Binder design against phosphocarrier protein HPr

The target is phosphocarrier protein HPr from Lacrimispora saccharolytica.

Target sequence: MKAFDYTVREQSGIHARPAVKLAMESQKYNSRIILFLDEKTADASDVMAIMGLNIKFDDIIRVEITGTDEDTAYEGLRDFLFNRLPY

Starting minibinder sequence: SRAEMRAYLARAIDLIMKVFASGRGQPIEFYEVLIELAYLMLASGAGRPTPQQRRILRQARRRIERVLPRASGKERRVLEEDLEKLKVLGV

The two are predicted to dock like this:
């Protein structure tokens, strides 16, 4: 398992277009990717689950990645969140 | 793969359409998710919106047009992009 935290820099949070983009990025990997916000969780490949977290500016989300390609997914998701959202 | 992306988009659209089928009013963000998914479906060559999807997309257009006069900055630009995508979708 690999994990990292991301402090949301997007003024509107992660919903709608950013949530779709995150779900599509997550779909590229075989690993299971779980987002945590407070006591709530969501499968990062599920856009509706991400929307249900109601992620807002300045929230800290934890990303947990488990699977055969977890190293690749870790680097890809870090790059996506830190460098490519909102896009 | 392109086929895998289209299958994912189809499943995602089916799920959000169930939300709209509940009959409850939805936040504008849910309409924006449908717009984005439908636009990506069209861009991927996977097909045009169904009549049922188009009906909800027209509701999205009306909702956005109602909000747009009060929107500014980045919010307004996002809404204008949504309207352009709706034009491409034939809505």
């Amino acid at each position: 398992m690999k994990a990292f935290d991301y402090t949301v820099r997007e003024q509107s949070g992660i919903h709608a277009r950013p949530a779709v983009k995150l779900a599509m990025e997550s779909q590229k990997y075989n690993s299971r990717i779980i987002l945590f916000l407070d006591e709530k969780t969501a499968d990062a490949s599920d856009v509706m689950a991400i929307m249900g977290l109601n992620i807002k500016f300045d929230d800290i989300i934890r990303v947990e990645i488990t699977g055969t390609d977890e190293d690749t997914a870790y680097e890809g998701l870090r790059d996506f969140l830190f460098n490519r959202l909102p896009y | 793969s392109r086929a895998e992306m289209r299958a994912y988009l189809a499943r995602a659209i089916d799920l959000i359409m169930k939300v709209f089928a509940s009959g409850r009013g939805q936040p504008i963000e849910f309409y924006e998710v449908l717009i984005e998914l439908a636009y990506l479906m069209l861009a991927s060559g996977a097909g045009r919106p169904t009549p049922q999807q188009r009906r909800i997309l027209r509701q999205a257009r009306r909702r956005i047009e109602r909000v747009l006069p009060r929107a500014s900055g980045k919010e307004r630009r996002v809404l204008e992009e949504d309207l352009e995508k709706l034009k491409v979708l034939g809505v």

Every structure here, and every verdict on whether a change helps, harms or maintains binding, is computed rather than measured.

1. Problem: In the starting binder, L15 on helix 1 has no stable target contact, and F30 on helix 2 rests against target M48 and M51. Are L15I and F30Y together predicted to weaken binding? Solution: No, they strengthen it in the model, and this mutant becomes the current lead. I15 reaches target M48, Y30 keeps both methionines, and binder E32 now meets target A16. Better hydrophobic packing around M48 may explain the gain, though neither change is tested alone.

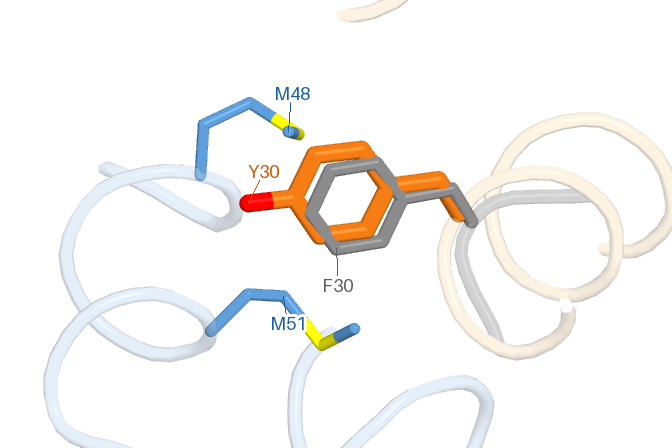
F30Y beside target M48 and M51, with the old side chain gray, the new one orange and target residues blue. Dashes in these pictures mark polar contacts in a single prediction; the description keeps to bonds found in a majority of the models.

2. Problem: Binder V33 on helix 2 nestles among target A16, V20, V47 and M51. What is the predicted effect of V33Y on binding? Solution: Negative, and strongly so. No reliable bound arrangement emerges. Tyrosine is probably too large for this hydrophobic hollow.

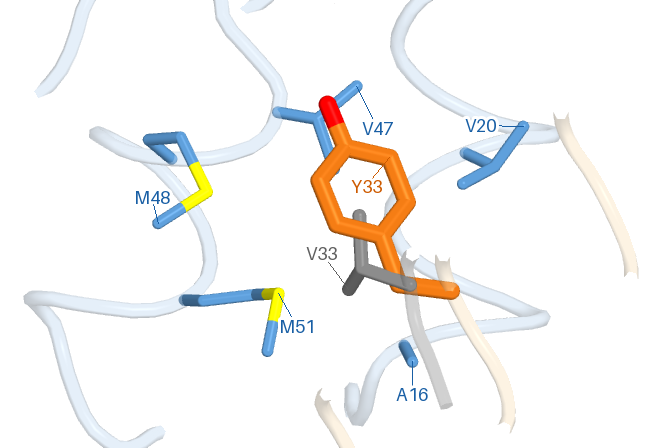
V33Y among target A16, V20, V47, M48 and M51.

3. Problem: Binder Y8 on helix 1 lies against target M24 and Q27 and hydrogen-bonds to the S45 backbone. Binder E36 on helix 2 touches target V20 and forms a salt bridge with R17. After Y8N and E36K, how well is the binder expected to bind? Solution: Probably far less well than the current lead. Its placement on the target becomes uncertain. Losing the ring could be responsible, as could bringing a positive charge to R17.

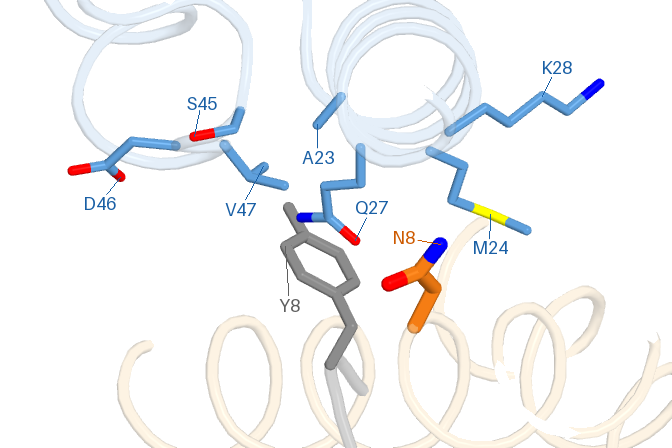
Y8N with target M24, Q27, S45 and their neighbours.

4. Problem: On binder helix 4, E81 lies against target R17 in a salt bridge, while K85 holds a like charge near that arginine. Do E81D and K85I weaken predicted binding? Solution: Yes, severely. The binder sits differently, with D81 pairing with target K21 and I85 touching target M24. The shorter acid may reach R17 poorly, or the new hydrophobic side chain may favor another orientation.

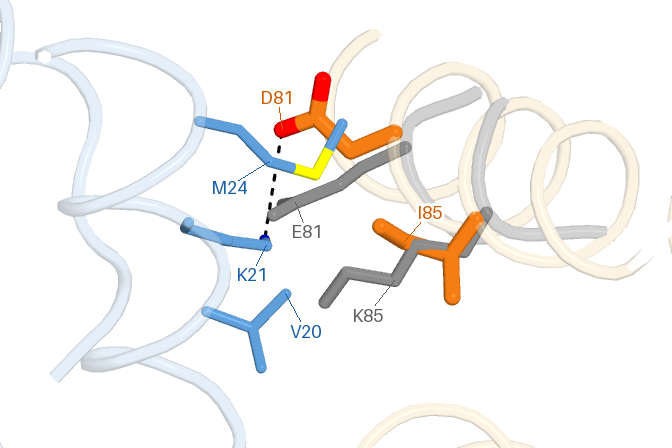
K85I and E81D near target V20, K21 and M24, with the old binder overlaid on the new pose.

5. Problem: Binder Y8 contacts target M24, Q27 and the S45 backbone. What is the computed effect of Y8W on binding? Solution: Positive, and Y8W joins the current lead. W8 retains those contacts, including the hydrogen bond, and adds target A23 and V47, although binder E29 loosens from target H15. The larger indole ring likely covers more nonpolar surface while still offering a hydrogen-bond donor.

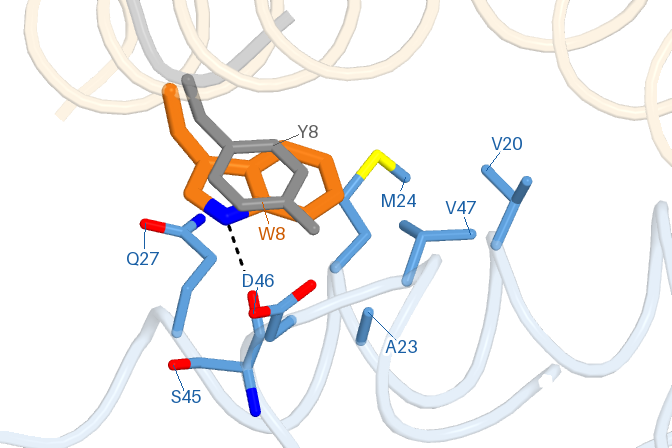
Y8W with target A23, M24, Q27, S45, V47 and nearby residues.

6. Problem: Binder W8 now spans target A23, M24, Q27 and V47 and bonds to the S45 backbone. After W8G, how well is the binder predicted to bind? Solution: Probably much less well than before. G8 only grazes Q27, binder V33 loses target V20, and binder E36 loses its salt bridge to target R17. Removing the ring seems to unsettle helix 2 contacts too, and glycine may also destabilize helix 1.

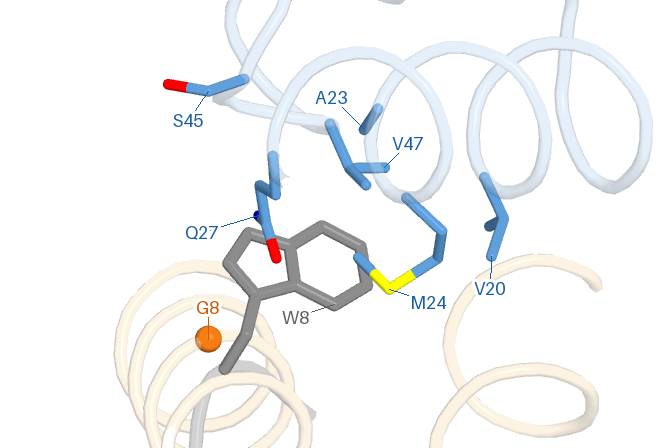
W8G with target V20, A23, M24, Q27, S45 and V47.

7. Problem: Binder K74 on helix 4 hydrogen-bonds to the backbone of target Y87. Does K74R weaken modelled binding? Solution: No, binding looks unaffected, and the current lead keeps K74. R74 preserves the bond and also leans on Y87. Either long, basic side chain appears adequate, with the added contact worth little.

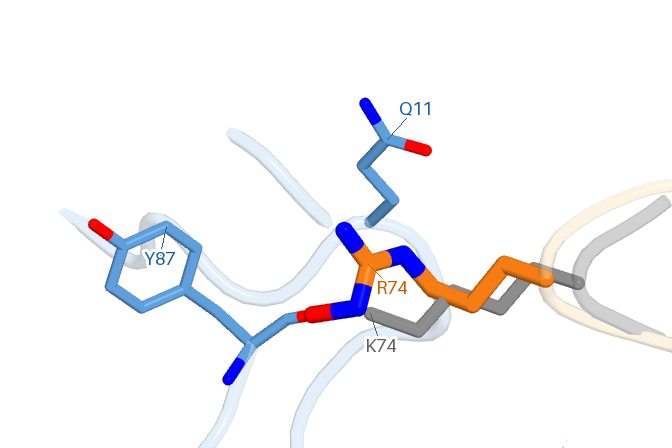
K74R beside target Q11 and Y87.

8. Problem: Binder I16 on helix 1 presses against target M48, and binder K74 bonds to the target's Y87 backbone. What is the predicted effect of I16R with K74H on binding? Solution: Strongly negative. R16 still touches M48, H74 shifts to target Q11 and S12, hydrogen-bonding to the latter, and binder E29 gains target M51. However, binder W8 loses its bond to target S45, and binder V33 loses target V20. The new contacts apparently cannot offset these losses, which either change might cause.

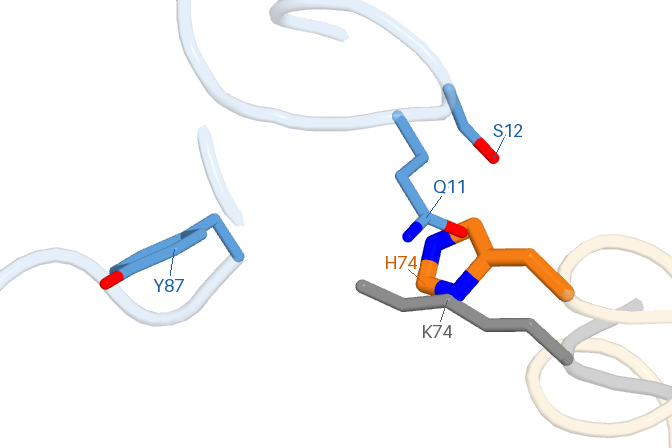
K74H beside target Q11, S12 and Y87.

9. Problem: Binder I15 rests on target M48. After I15M, how well is the binder expected to bind? Solution: Probably about as well as before, so I15 stays. M15 also meets M48, suggesting that this contact does not require a branched side chain.

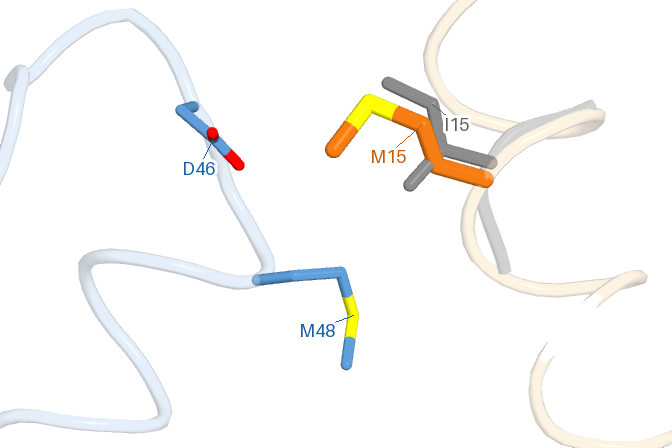
I15M near target D46 and M48.

10. Problem: Binder V33 fills the space between target A16, V20, V47 and M51. Is V33T predicted to weaken binding? Solution: Yes, greatly. The model finds no convincing complex. Threonine is close to valine in shape, so the likely cost is burying a hydroxyl among nonpolar groups. Together with V33Y, this suggests that both size and polarity matter here.

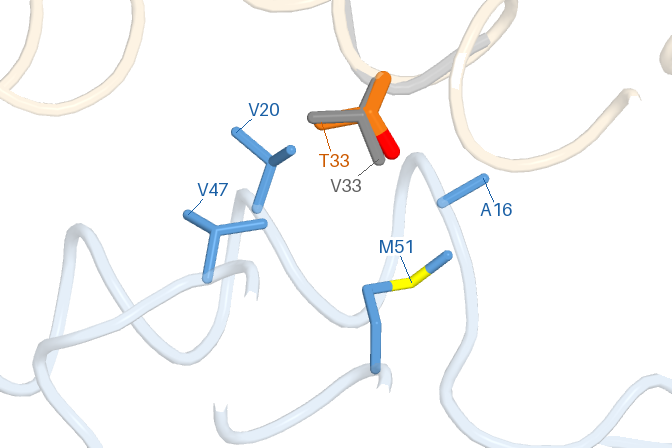
V33T, overlaid on the earlier design's pose, with target A16, V20, V47 and M51.

11. Problem: Binder I15 touches target M48, while binder E29 on helix 2 only brushes target H15, A16 and M51. What is the computed effect of I15R with E29M on binding? Solution: Neutral, and neither is kept. R15 holds M48 and forms a salt bridge with target D46, while M29 settles against H15 and M51. The added contacts bring no evident gain, and they do not reveal why.

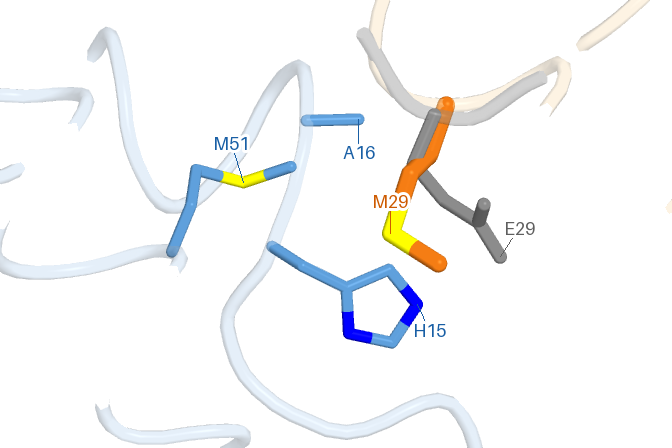
E29M beside target H15, A16 and M51.

12. Problem: Binder W8 covers target A23, M24, Q27 and V47 and bonds to S45, while binder E81 pairs with target R17. After W8L and E81V, how well is the binder predicted to bind? Solution: Probably far less well. L8 keeps only Q27, and V81 makes no lasting contact. Binder L9 picks up target M24, but binder L40 loses it and binder V33 loses target V20. Both the smaller side chain at position 8 and the missing salt bridge plausibly contribute.

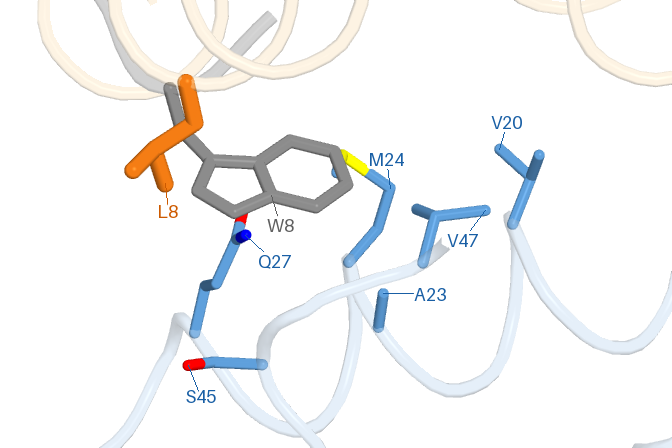
W8L with target V20, A23, M24, Q27, S45 and V47.

13. Problem: Binder W8 occupies the patch around target M24 and Q27, and binder Y30 lies on target M48 and M51. Do W8V and Y30M weaken predicted binding? Solution: Yes, by a wide margin. The binder cannot be placed reliably. Both changes remove aromatic rings; W8G makes the loss of tryptophan a likely cause, but the share due to Y30M is unknown.

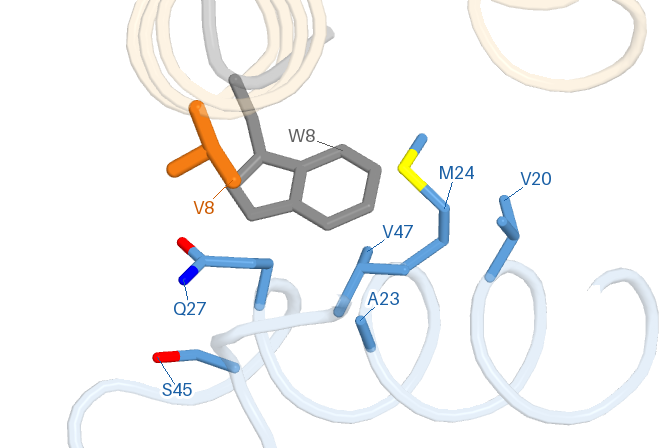
W8V with target V20, A23, M24, Q27, S45 and V47.

14. Problem: Binder K85 sits close to target R17, and both are positively charged. What is the predicted effect of K85L on binding? Solution: Sharply negative. No trustworthy binding mode appears, although an apparent repulsion is gone. The contacts do not explain this. Perhaps lysine supports the binder's own structure, or a hydrophobic residue here encourages competing orientations, which would also fit the mutant carrying K85I.

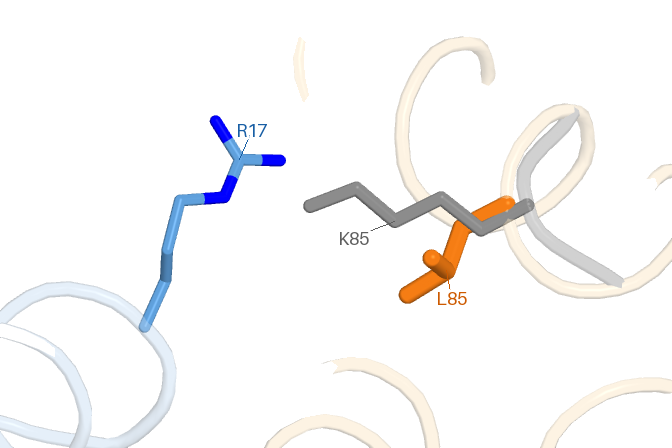
K85L, overlaid on the earlier design's pose, near target R17.

15. Problem: Binder E32 on helix 2 contacts target A16, and binder D82 on helix 4 just reaches target R17. After E32Q and D82N, how well is the binder expected to bind? Solution: Probably much less well than before. Q32 keeps A16, while N82 has no persistent contact. The salt bridge from binder E36 to target R17 disappears, as does the bond from binder K74 to target Y87. Negative charge near R17 may help position the binder, though the changes are not separated.

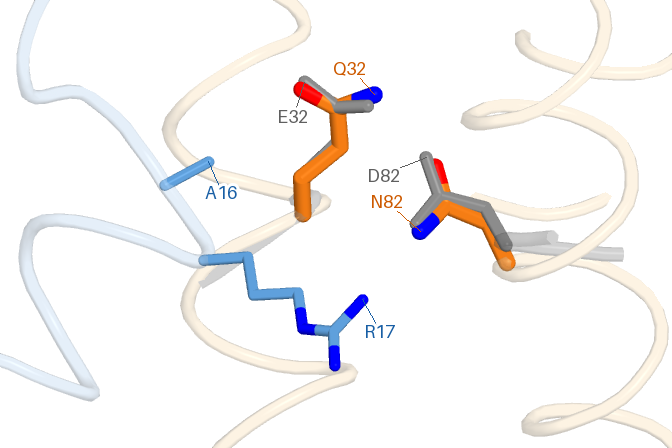
E32Q and D82N with target A16 and R17.

16. Problem: On binder helix 1, M5 now only skims target M24 and Q27, and binder A12 has no stable target contact. Are M5E and A12S predicted to weaken binding? Solution: No, they strengthen it in the model, and both enter the current lead. E5 skims the same residues, and S12 lightly touches target V47. Such faint contacts do not explain the gain or show which change provides it.

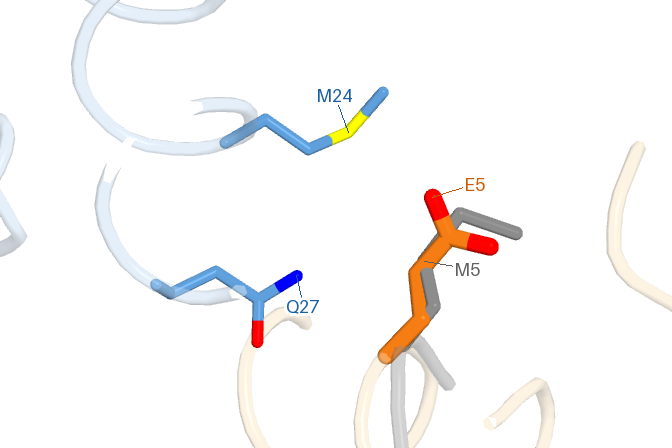
M5E beside target M24 and Q27.

17. Problem: Binder I16 lies against target M48, while binder E36 touches target V20 and pairs with R17. What is the computed effect of I16Y with E36G on binding? Solution: Heavily negative. No dependable complex is found. Glycine removes the acid and tends to weaken helices, while tyrosine may crowd M48; either could account for the loss.

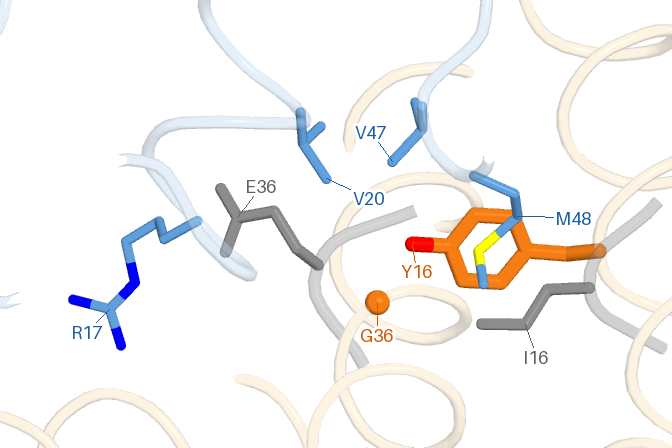
I16Y and E36G, overlaid on the earlier design's pose, with target R17, V20, V47 and M48.

18. Problem: Binder E5 grazes target M24 and Q27, and binder V33 sits among target A16, V20, V47 and M51. After E5I and V33F, how well is the binder predicted to bind? Solution: Probably far less well. Its position on the target is unresolved. As with tyrosine, a ring at position 33 likely overfills the hollow, although E5I may contribute.

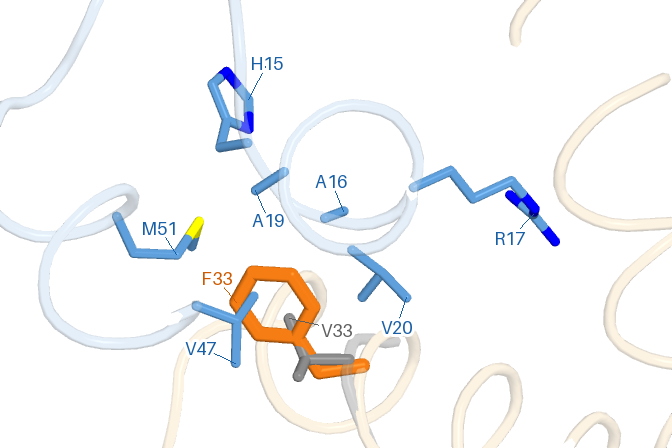
V33F among target A16, V20, V47, M51 and their neighbours.

The best design overall is mutant 16, which carries M5E, Y8W, A12S, L15I and F30Y. It is predicted to bind far better than the starting binder, and its interface is modelled with confidence.

Final sequence: SRAEERAWLARSIDIIMKVFASGRGQPIEYYEVLIELAYLMLASGAGRPTPQQRRILRQARRRIERVLPRASGKERRVLEEDLEKLKVLGV

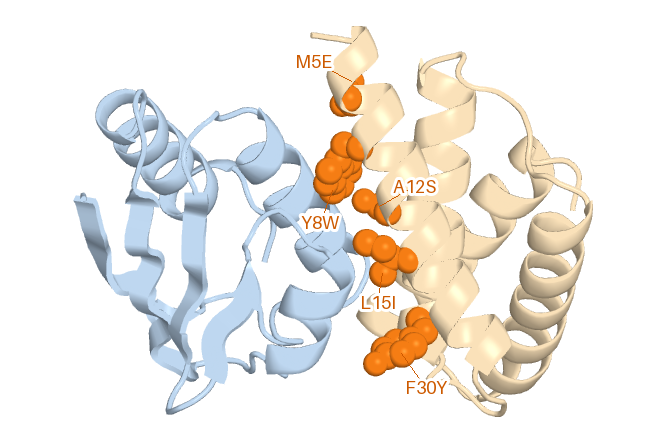
The final complex, with the target pale blue, the binder pale orange and side chains that differ from the start as orange spheres.

Against this target, the predictions favor a closely fitted hydrophobic interface supported by acidic side chains. Tryptophan is the best residue tried at binder position 8, covering target A23, M24, Q27 and V47 while bonding to the S45 backbone. Binder position 33 favors small, nonpolar valine. Binder I15, I16 and Y30 supply aliphatic and aromatic surface for the target's M48 and M51 patch, and binder L37 and L40, never varied, cover target V20 and M24 respectively.

Among polar contacts, the predictions favor keeping binder E36 and E81 paired with target R17, although each is changed only alongside another residue. Binder position 74 accepts lysine or arginine for the bond to target Y87, and binder position 15 tolerates several side chains that reach target M48. The changes to avoid in the binder, by these predictions, are shrinking position 8, putting a ring or hydroxyl at 33, stripping acids from around target R17, and replacing K85 with a hydrophobic residue.